Designing an antibody against a bacterial uracil DNA glycosylase superfamily protein

Target sequence: MPTLSQIKNAIMADPQNRTFTERGIEPLFAAPTSARINIVGQAPGVKAEQTRLYWNDKSGDRLREWLGVDREIFYHSDLFAVIPMDFYYPGKGKSGDLPPRKGFAEKWHPHILADLPNIELTILIGHYAQKYYLPENTLNVTETVKIT

Starting antibody Fv, numbered sequentially along each chain: VH: DVQLQESGPSLVKPSQTLSLTCSVTGDSIRNMIWSWIRKFPGNRLEYMGFVNHYGKPSYNPSLKSRISITRDTSKNQYYLDLNSVTTEDTATYYCANFHLEYWGQGTLVTVSA VL: DIVLTQSPATLSVTPGNSVSLSCRASQSVINILHWYQQKSHESPRLLIKYASTLESGIPSRFSGSGSGTDFTLSINSVETEDFGMYFCQQGFLMPYTFGGGTKLEIK

Backbone model:
Amino acid sequence: MPTLSQIKNAIMADPQNRTFTERGIEPLFAAPTSARINIVGQAPGVKAEQTRLYWNDKSGDRLREWLGVDREIFYHSDLFAVIPMDFYYPGKGKSGDLPPRKGFAEKWHPHILADLPNIELTILIGHYAQKYYLPENTLNVTETVKIT
Amino acid sequence: DVQLQESGPSLVKPSQTLSLTCSVTGDSIRNMIWSWIRKFPGNRLEYMGFVNHYGKPSYNPSLKSRISITRDTSKNQYYLDLNSVTTEDTATYYCANFHLEYWGQGTLVTVSA
Amino acid sequence: DIVLTQSPATLSVTPGNSVSLSCRASQSVINILHWYQQKSHESPRLLIKYASTLESGIPSRFSGSGSGTDFTLSINSVETEDFGMYFCQQGFLMPYTFGGGTKLEIK
């Protein structure tokens, strides 16, 4: 869609993302109009950033196993939208990766989701995704799956 | 073809709650994001907020203590409630999709004693 | 809030001539700036999205340009149906905001 390219260009031009853009790092997300399943994770990991491919790590191996799909179907079938809480790897903290940046999803997710009319199922992975999408959430921080 | 239509009272007394309905036909509201906008006398437009496809709203901070945007997917409708209105809330109210491509016809709501 | 300042407030033009309408933002909206037309007793009509993309069904005499803080809507060879109000709107940061409008009227 022309609109999706313009949103991607706006993300890359946002001063908040300047250091990523200057390093040649593009935002990692997928939003094919035909997508029926939306996967909302927290943020790409370092391997996803390095390979320029979302969910290209051990967590992605587990996710595809849970979904019952191989890499060909996951990346190339256009069945999936992949719209994490931050489209960039936020870096490493003391005990793991840093959390997704505050405000990123609030700024960008409405623009992307508004053009996905065919979503039938949304998978919310992790506390940040659940907090953003669910109105009053007391759910366990380990995992929640929601069907739309 | 998506069509939106506002409905509700045209006259509301100060301190009451203004309640409007947007009826959507031609597509389901379930997987889209829906907005409310108002136009004051003198051609000033104000974006009021939206409700996302999971029912979670986002509001203009200037209204956040008074506004509620909700939806009912079984009726294919979404709603605006604005509490404690004053004469300054007199405006034409529009419903629209998130991209503001599809607009209702607008409904004039007058707040007067 | 991001303030959008439109100028001029009123623009008088003879049909067939070309015009440009200005929208200036108080801070960068990158390219997330949209243009609407509103005629008397009608709802707003989207013309241009993302500064320069013509909405489907809008005549090619309309075009948009600019980025950051300065944006322009251009109408080549204005037609009689083009008279009315024109608004810019930013969708970058909530609350999204509209400009005060430019009235396009026959000279």

All structures here are computed, and every verdict on binding is drawn from those models rather than from measurement.

Heavy-chain Asn31 hydrogen-bonds to the backbone of the target's Ile119. What does Asn31Trp do?

Prediction: binding is weaker, so Asn31 stays. Tryptophan rests against target Ile119 and Glu120, and heavy-chain Met32 gains contact with Pro117, but the hydrogen bond disappears. Exposed backbone probably suits a small polar partner better than a bulky ring.

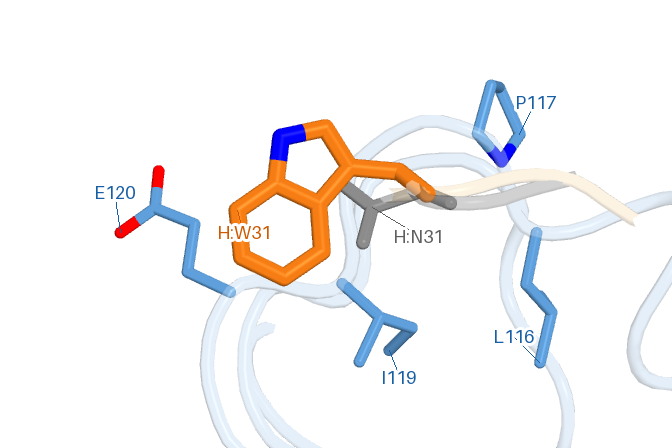
Heavy-chain Asn31Trp near target Ile119 and Glu120, with the old side chain gray, the new one orange and target residues blue. Here and below, any dashes link polar atoms that lie close in one sampled model; the text goes by what most predictions agree on, which may be fewer bonds.

Heavy-chain His53 lies against the target's Leu113. How does His53Gln fare?

Prediction: this candidate is a better binder and becomes the best design so far. Glutamine keeps the Leu113 contact, and heavy-chain Met32 again reaches target Pro117. Since that also happens in the poorer tryptophan candidate, the contacts do not readily explain the gain.

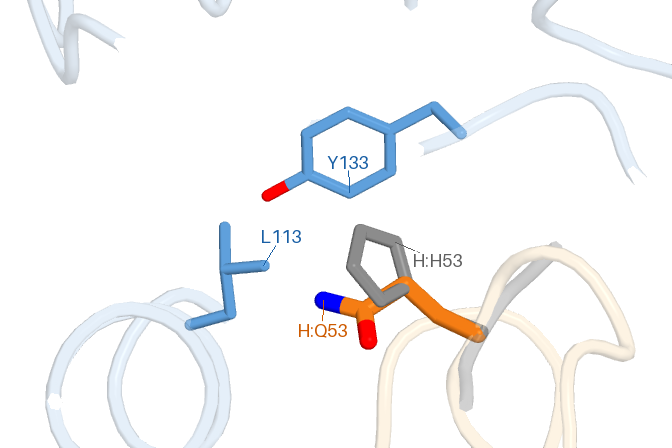
Heavy-chain His53Gln with target Leu113 and Tyr133.

Heavy-chain Tyr54 hydrogen-bonds to the target's Thr122 and packs against both it and Tyr133. What follows from Tyr54Glu?

Prediction: binding is far weaker, and Tyr54 stays. The antibody cannot be placed on the target with confidence, so the new contacts are unknown. A charged, flexible side chain is probably a poor substitute for a ring that supplies both broad packing and a hydroxyl.

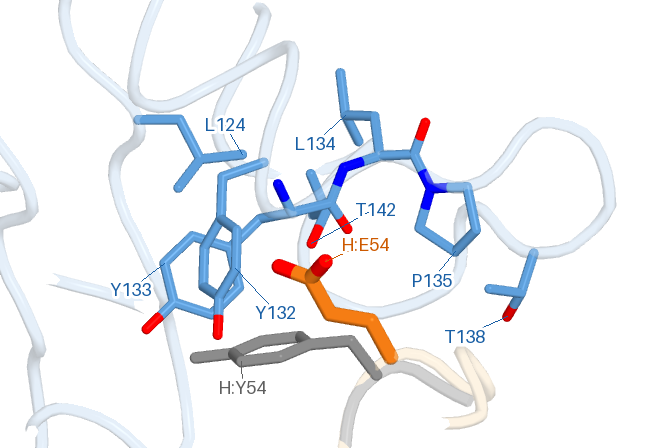
Heavy-chain Tyr54Glu, overlaid on the earlier pose, near target Tyr132 and Tyr133.

Light-chain Ile30 touches the target's Ala10, Ala13 and Asp14. Does Ile30Thr help or hurt?

Prediction: binding is stronger, and Thr30 joins Gln53 in the best design so far. Threonine keeps both alanine contacts and lets go of Asp14, while light-chain Ile32 picks up target His111. The smaller branched residue may fit this helix without pressing a greasy group against an acid.

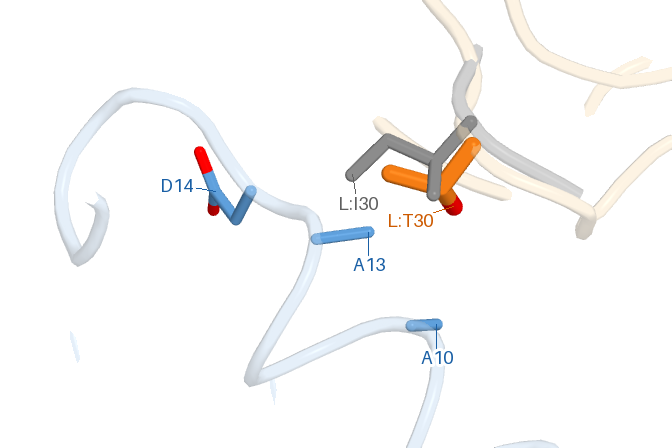
Light-chain Ile30Thr with target Ala10, Ala13 and Asp14.

Light-chain Thr30 now sits against target Ala10 and Ala13. What happens with Thr30Ser?

Prediction: the candidate is a poorer binder, so threonine remains. Serine hydrogen-bonds to the backbone of Ala10 but gives up the packing, and light-chain Asn31 loses its bond to the backbone of target Gln6. Threonine's methyl group seems to be worth more here than the new hydrogen bond.

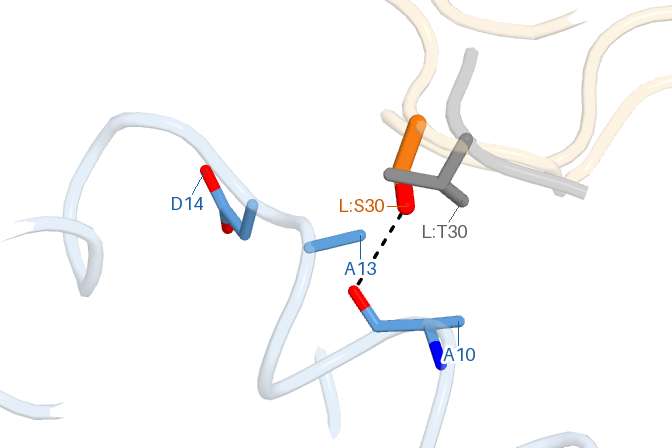
Light-chain Thr30Ser with target Ala10, Ala13 and Asp14.

In the best design so far, heavy-chain Tyr54 hydrogen-bonds to target Asn38 and Thr122 and lies against Thr122, Tyr133 and Thr148. Heavy-chain Phe98 covers target Pro110, His111 and Ala114. What comes of Tyr54Val + Phe98Val?

Prediction: binding is much weaker, and both rings are retained. Val54 reaches only Tyr133, Val98 merely grazes Ala114, and heavy-chain His99 loses its hydrogen bond to target Asp115. Valine looks too short at both sites, though the cost cannot be divided between them.

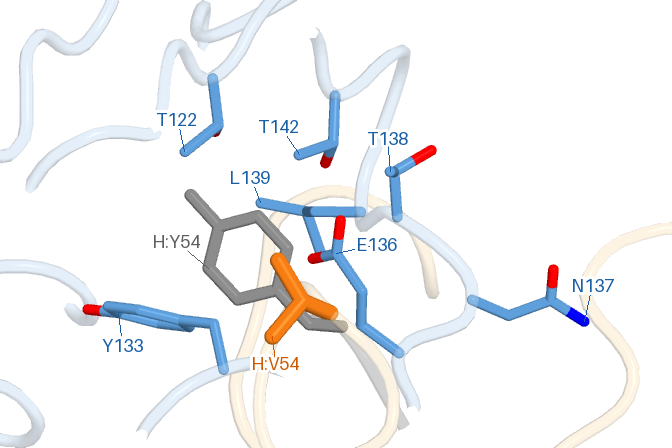
Heavy-chain Tyr54Val with target Thr122 and Tyr133.

Light-chain Ile32 nestles against target Ala10, Trp108 and His111, while heavy-chain Tyr54 has the contacts just described. How does heavy-chain Tyr54Ser + light-chain Ile32Asn compare?

Prediction: this is a far poorer binder, and neither replacement is kept. No reliable binding pose emerges. Both replacements trade nonpolar surface for a small polar group, so either or both could be responsible.

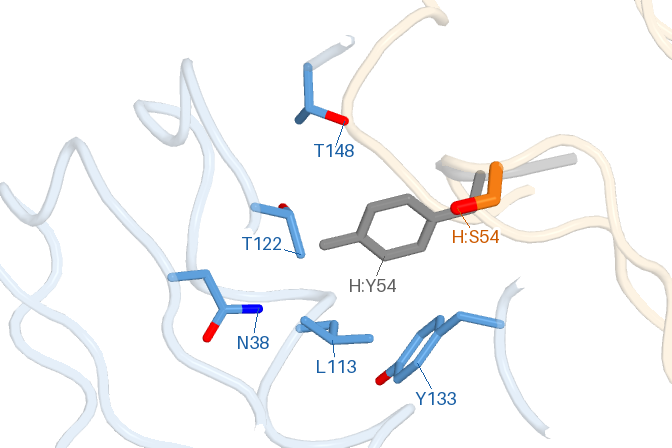
Heavy-chain Tyr54Ser, overlaid on the earlier pose, near target Asn38, Thr122 and Tyr133.

Heavy-chain Phe98 spans target Pro110, His111 and Ala114. What difference does Phe98Tyr make?

Prediction: binding is about the same, and Phe98 stays. Tyrosine preserves all three contacts and adds a hydrogen bond to His111. The shared ring probably does the work, and the new bond may only repay the cost of taking a hydroxyl out of water.

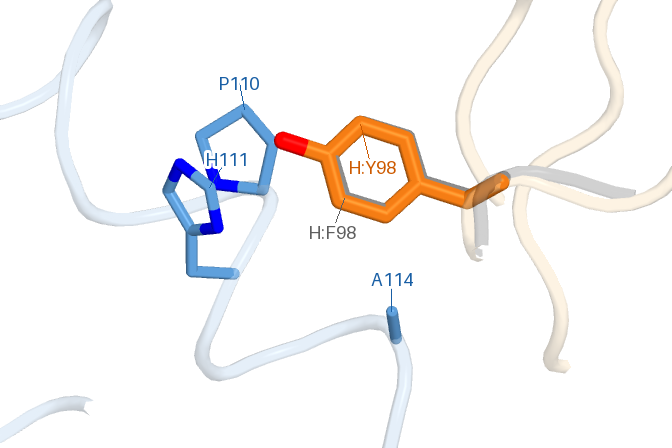
Heavy-chain Phe98Tyr with target Pro110, His111 and Ala114.

Heavy-chain Phe98 still covers that patch, and light-chain Thr53 hydrogen-bonds to target Gln6. What about heavy-chain Phe98Ser + light-chain Thr53Gln?

Prediction: binding is far weaker, and the pair is dropped. Ser98 scarcely reaches Ala114, Gln53 of the light chain only brushes target Thr3 and Gln6, and heavy-chain Ile33 loses contact with Ala114. The result fits a need for a ring at position 98, but the lost Gln6 bond may also count.

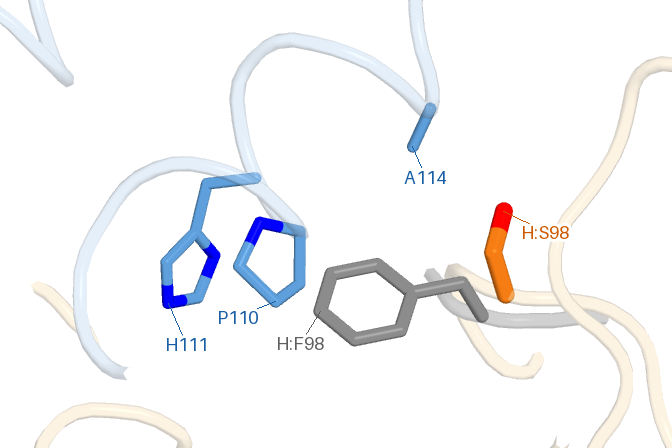
Heavy-chain Phe98Ser with target Pro110, His111 and Ala114.

Light-chain Tyr96 makes only glancing contact with target His111. Where does Tyr96Leu lead?

Prediction: it gives a poorer binder, so Tyr96 remains. Leucine has no lasting contact with the target, and light-chain Asn31 loses its bond to the backbone of target Gln6. So little direct contact changes that the effect may be indirect.

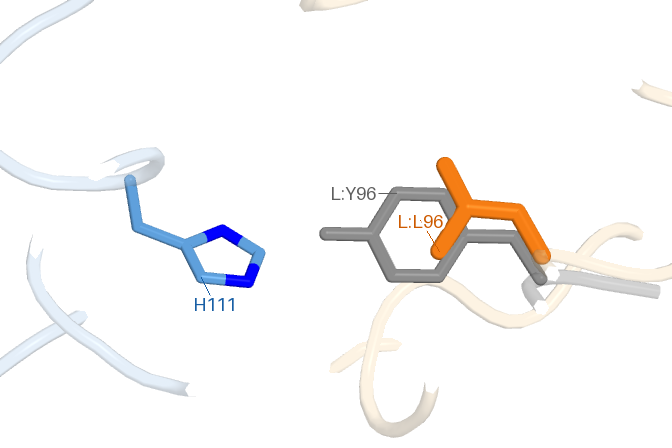
Light-chain Tyr96Leu with target His111.

Heavy-chain Pro57 makes no consistent target contact, while heavy-chain His99 touches target Ala114 and hydrogen-bonds to Asp115. What is the effect of Pro57Thr + His99Lys?

Prediction: binding is stronger, and both replacements enter the best design so far. Lys99 keeps the Ala114 contact and forms a salt bridge with Asp115, while Thr57 stays clear of the target. Elsewhere in the heavy chain, Arg30 reaches target Thr148, Tyr54 gains packing and a backbone hydrogen bond with Lys146, and Gln53 stops packing against Leu113. Pairing opposite charges is a plausible reason, but replacing proline may also reshape its loop, so neither change can claim the gain alone.

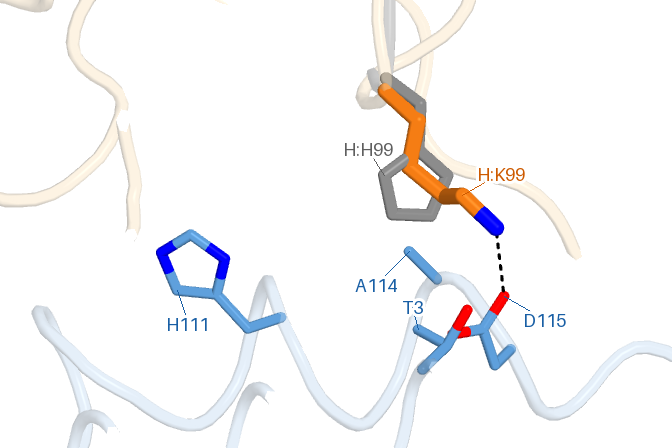
Heavy-chain His99Lys with target Ala114 and Asp115.

Light-chain Tyr50 rests on target Thr3, Gln6 and Ile7, and the backbone of light-chain Gly91 hydrogen-bonds to His111. How does Tyr50Leu + Gly91Val perform?

Prediction: binding is essentially unchanged, and the pair is not adopted. Leu50 holds Gln6 and Ile7 but not Thr3, and light-chain Asn31 loses a hydrogen bond to Gln6. Val91 keeps the backbone bond and adds packing against His111, so gains and losses may cancel.

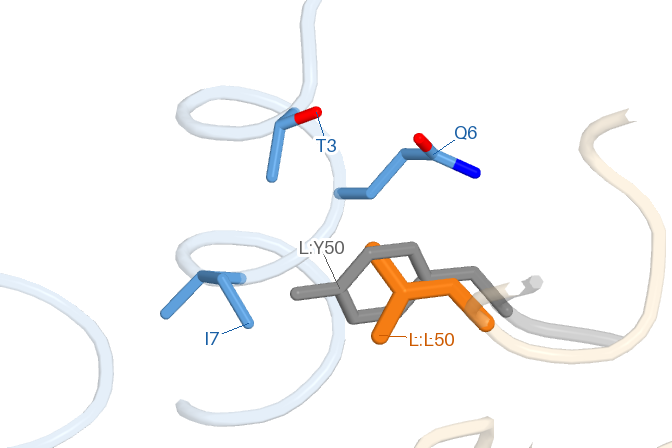
Light-chain Tyr50Leu with target Thr3, Gln6 and Ile7.

With light-chain Tyr50 on those same three residues and light-chain Tyr96 grazing target His111, what does Tyr50Gln + Tyr96His bring?

Prediction: binding is weaker, so both tyrosines stay. Gln50 touches only Gln6, and His96 has no stable target contact. Heavy-chain Lys99 also loses its packing with target Ala114, and light-chain Asn31 a bond to Gln6. Losing nonpolar cover over Ile7, which leucine preserves, may contribute, although the two replacements are not separated.

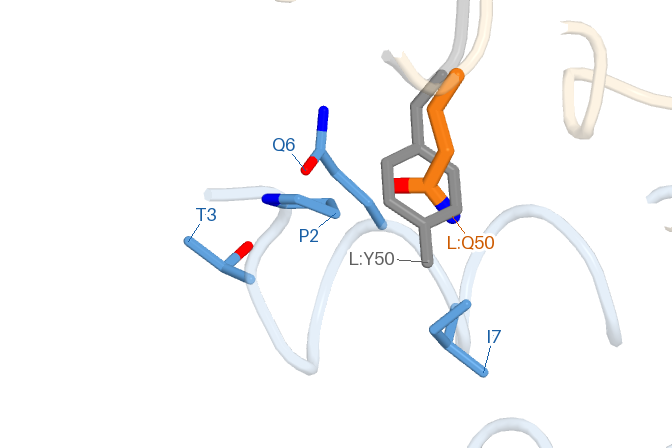
Light-chain Tyr50Gln with target Thr3, Gln6 and Ile7.

Light-chain Tyr96 remains at the fringe of target His111. What does Tyr96Asp do?

Prediction: binding is about level, and Tyr96 is kept. Aspartate makes no persistent target contact, which suggests that the ring's light touch is dispensable. The contacts leave it unclear why aspartate is tolerated when leucine, in an earlier background, is not.

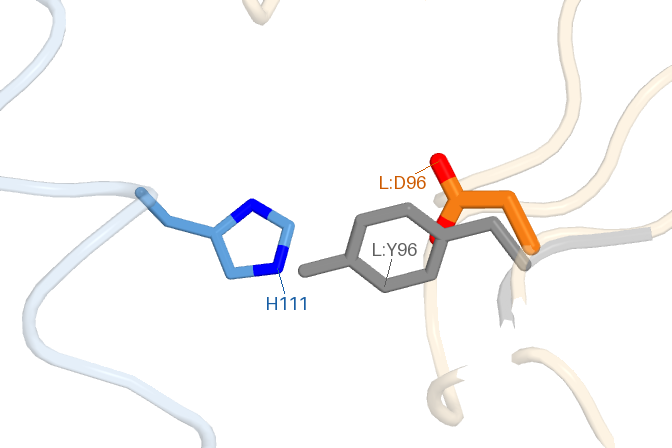
Light-chain Tyr96Asp with target His111.

The best design overall carries heavy-chain His53Gln + Pro57Thr + His99Lys and light-chain Ile30Thr. It is a far better predicted binder than the start, with a confidently modelled interface.

Final sequence: VH: DVQLQESGPSLVKPSQTLSLTCSVTGDSIRNMIWSWIRKFPGNRLEYMGFVNQYGKTSYNPSLKSRISITRDTSKNQYYLDLNSVTTEDTATYYCANFKLEYWGQGTLVTVSA VL: DIVLTQSPATLSVTPGNSVSLSCRASQSVTNILHWYQQKSHESPRLLIKYASTLESGIPSRFSGSGSGTDFTLSINSVETEDFGMYFCQQGFLMPYTFGGGTKLEIK

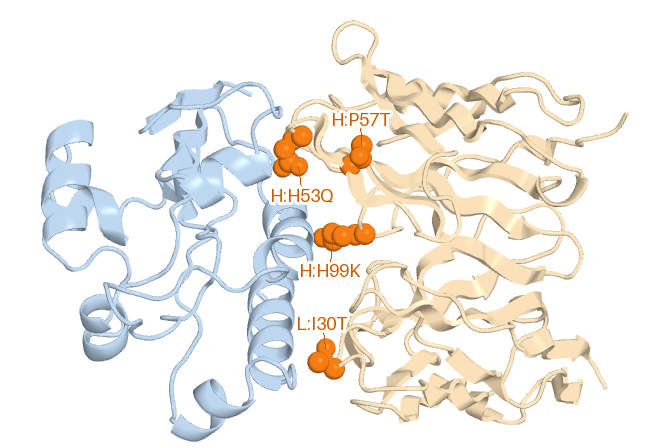
The final complex, with the target pale blue, the antibody pale orange and the side chains that differ from the start as orange spheres.

The predictions favor aromatic side chains at two heavy-chain positions: tyrosine at 54, bonding to target Asn38 and Thr122 and packing near Tyr133, and phenylalanine or tyrosine at 98, covering target Pro110, His111 and Ala114. Every candidate that gives up either ring is a far poorer predicted binder, though only Tyr54Glu tests such a loss alone.

Around these, the heavy chain does best with asparagine at 31 facing target backbone, glutamine at 53, which in the final model hydrogen-bonds to the backbone of target Leu113, and lysine at 99 opposite target Asp115, tested only together with Thr57. In the light chain, the predictions favor threonine at 30 against target Ala10 and Ala13 and, less certainly, nonpolar surface at 32 and 50 against target Trp108 and Ile7 respectively. They weigh against tryptophan at heavy-chain 31, leucine at light-chain 96, and trading close packing for a small polar side chain, even one that gains a hydrogen bond.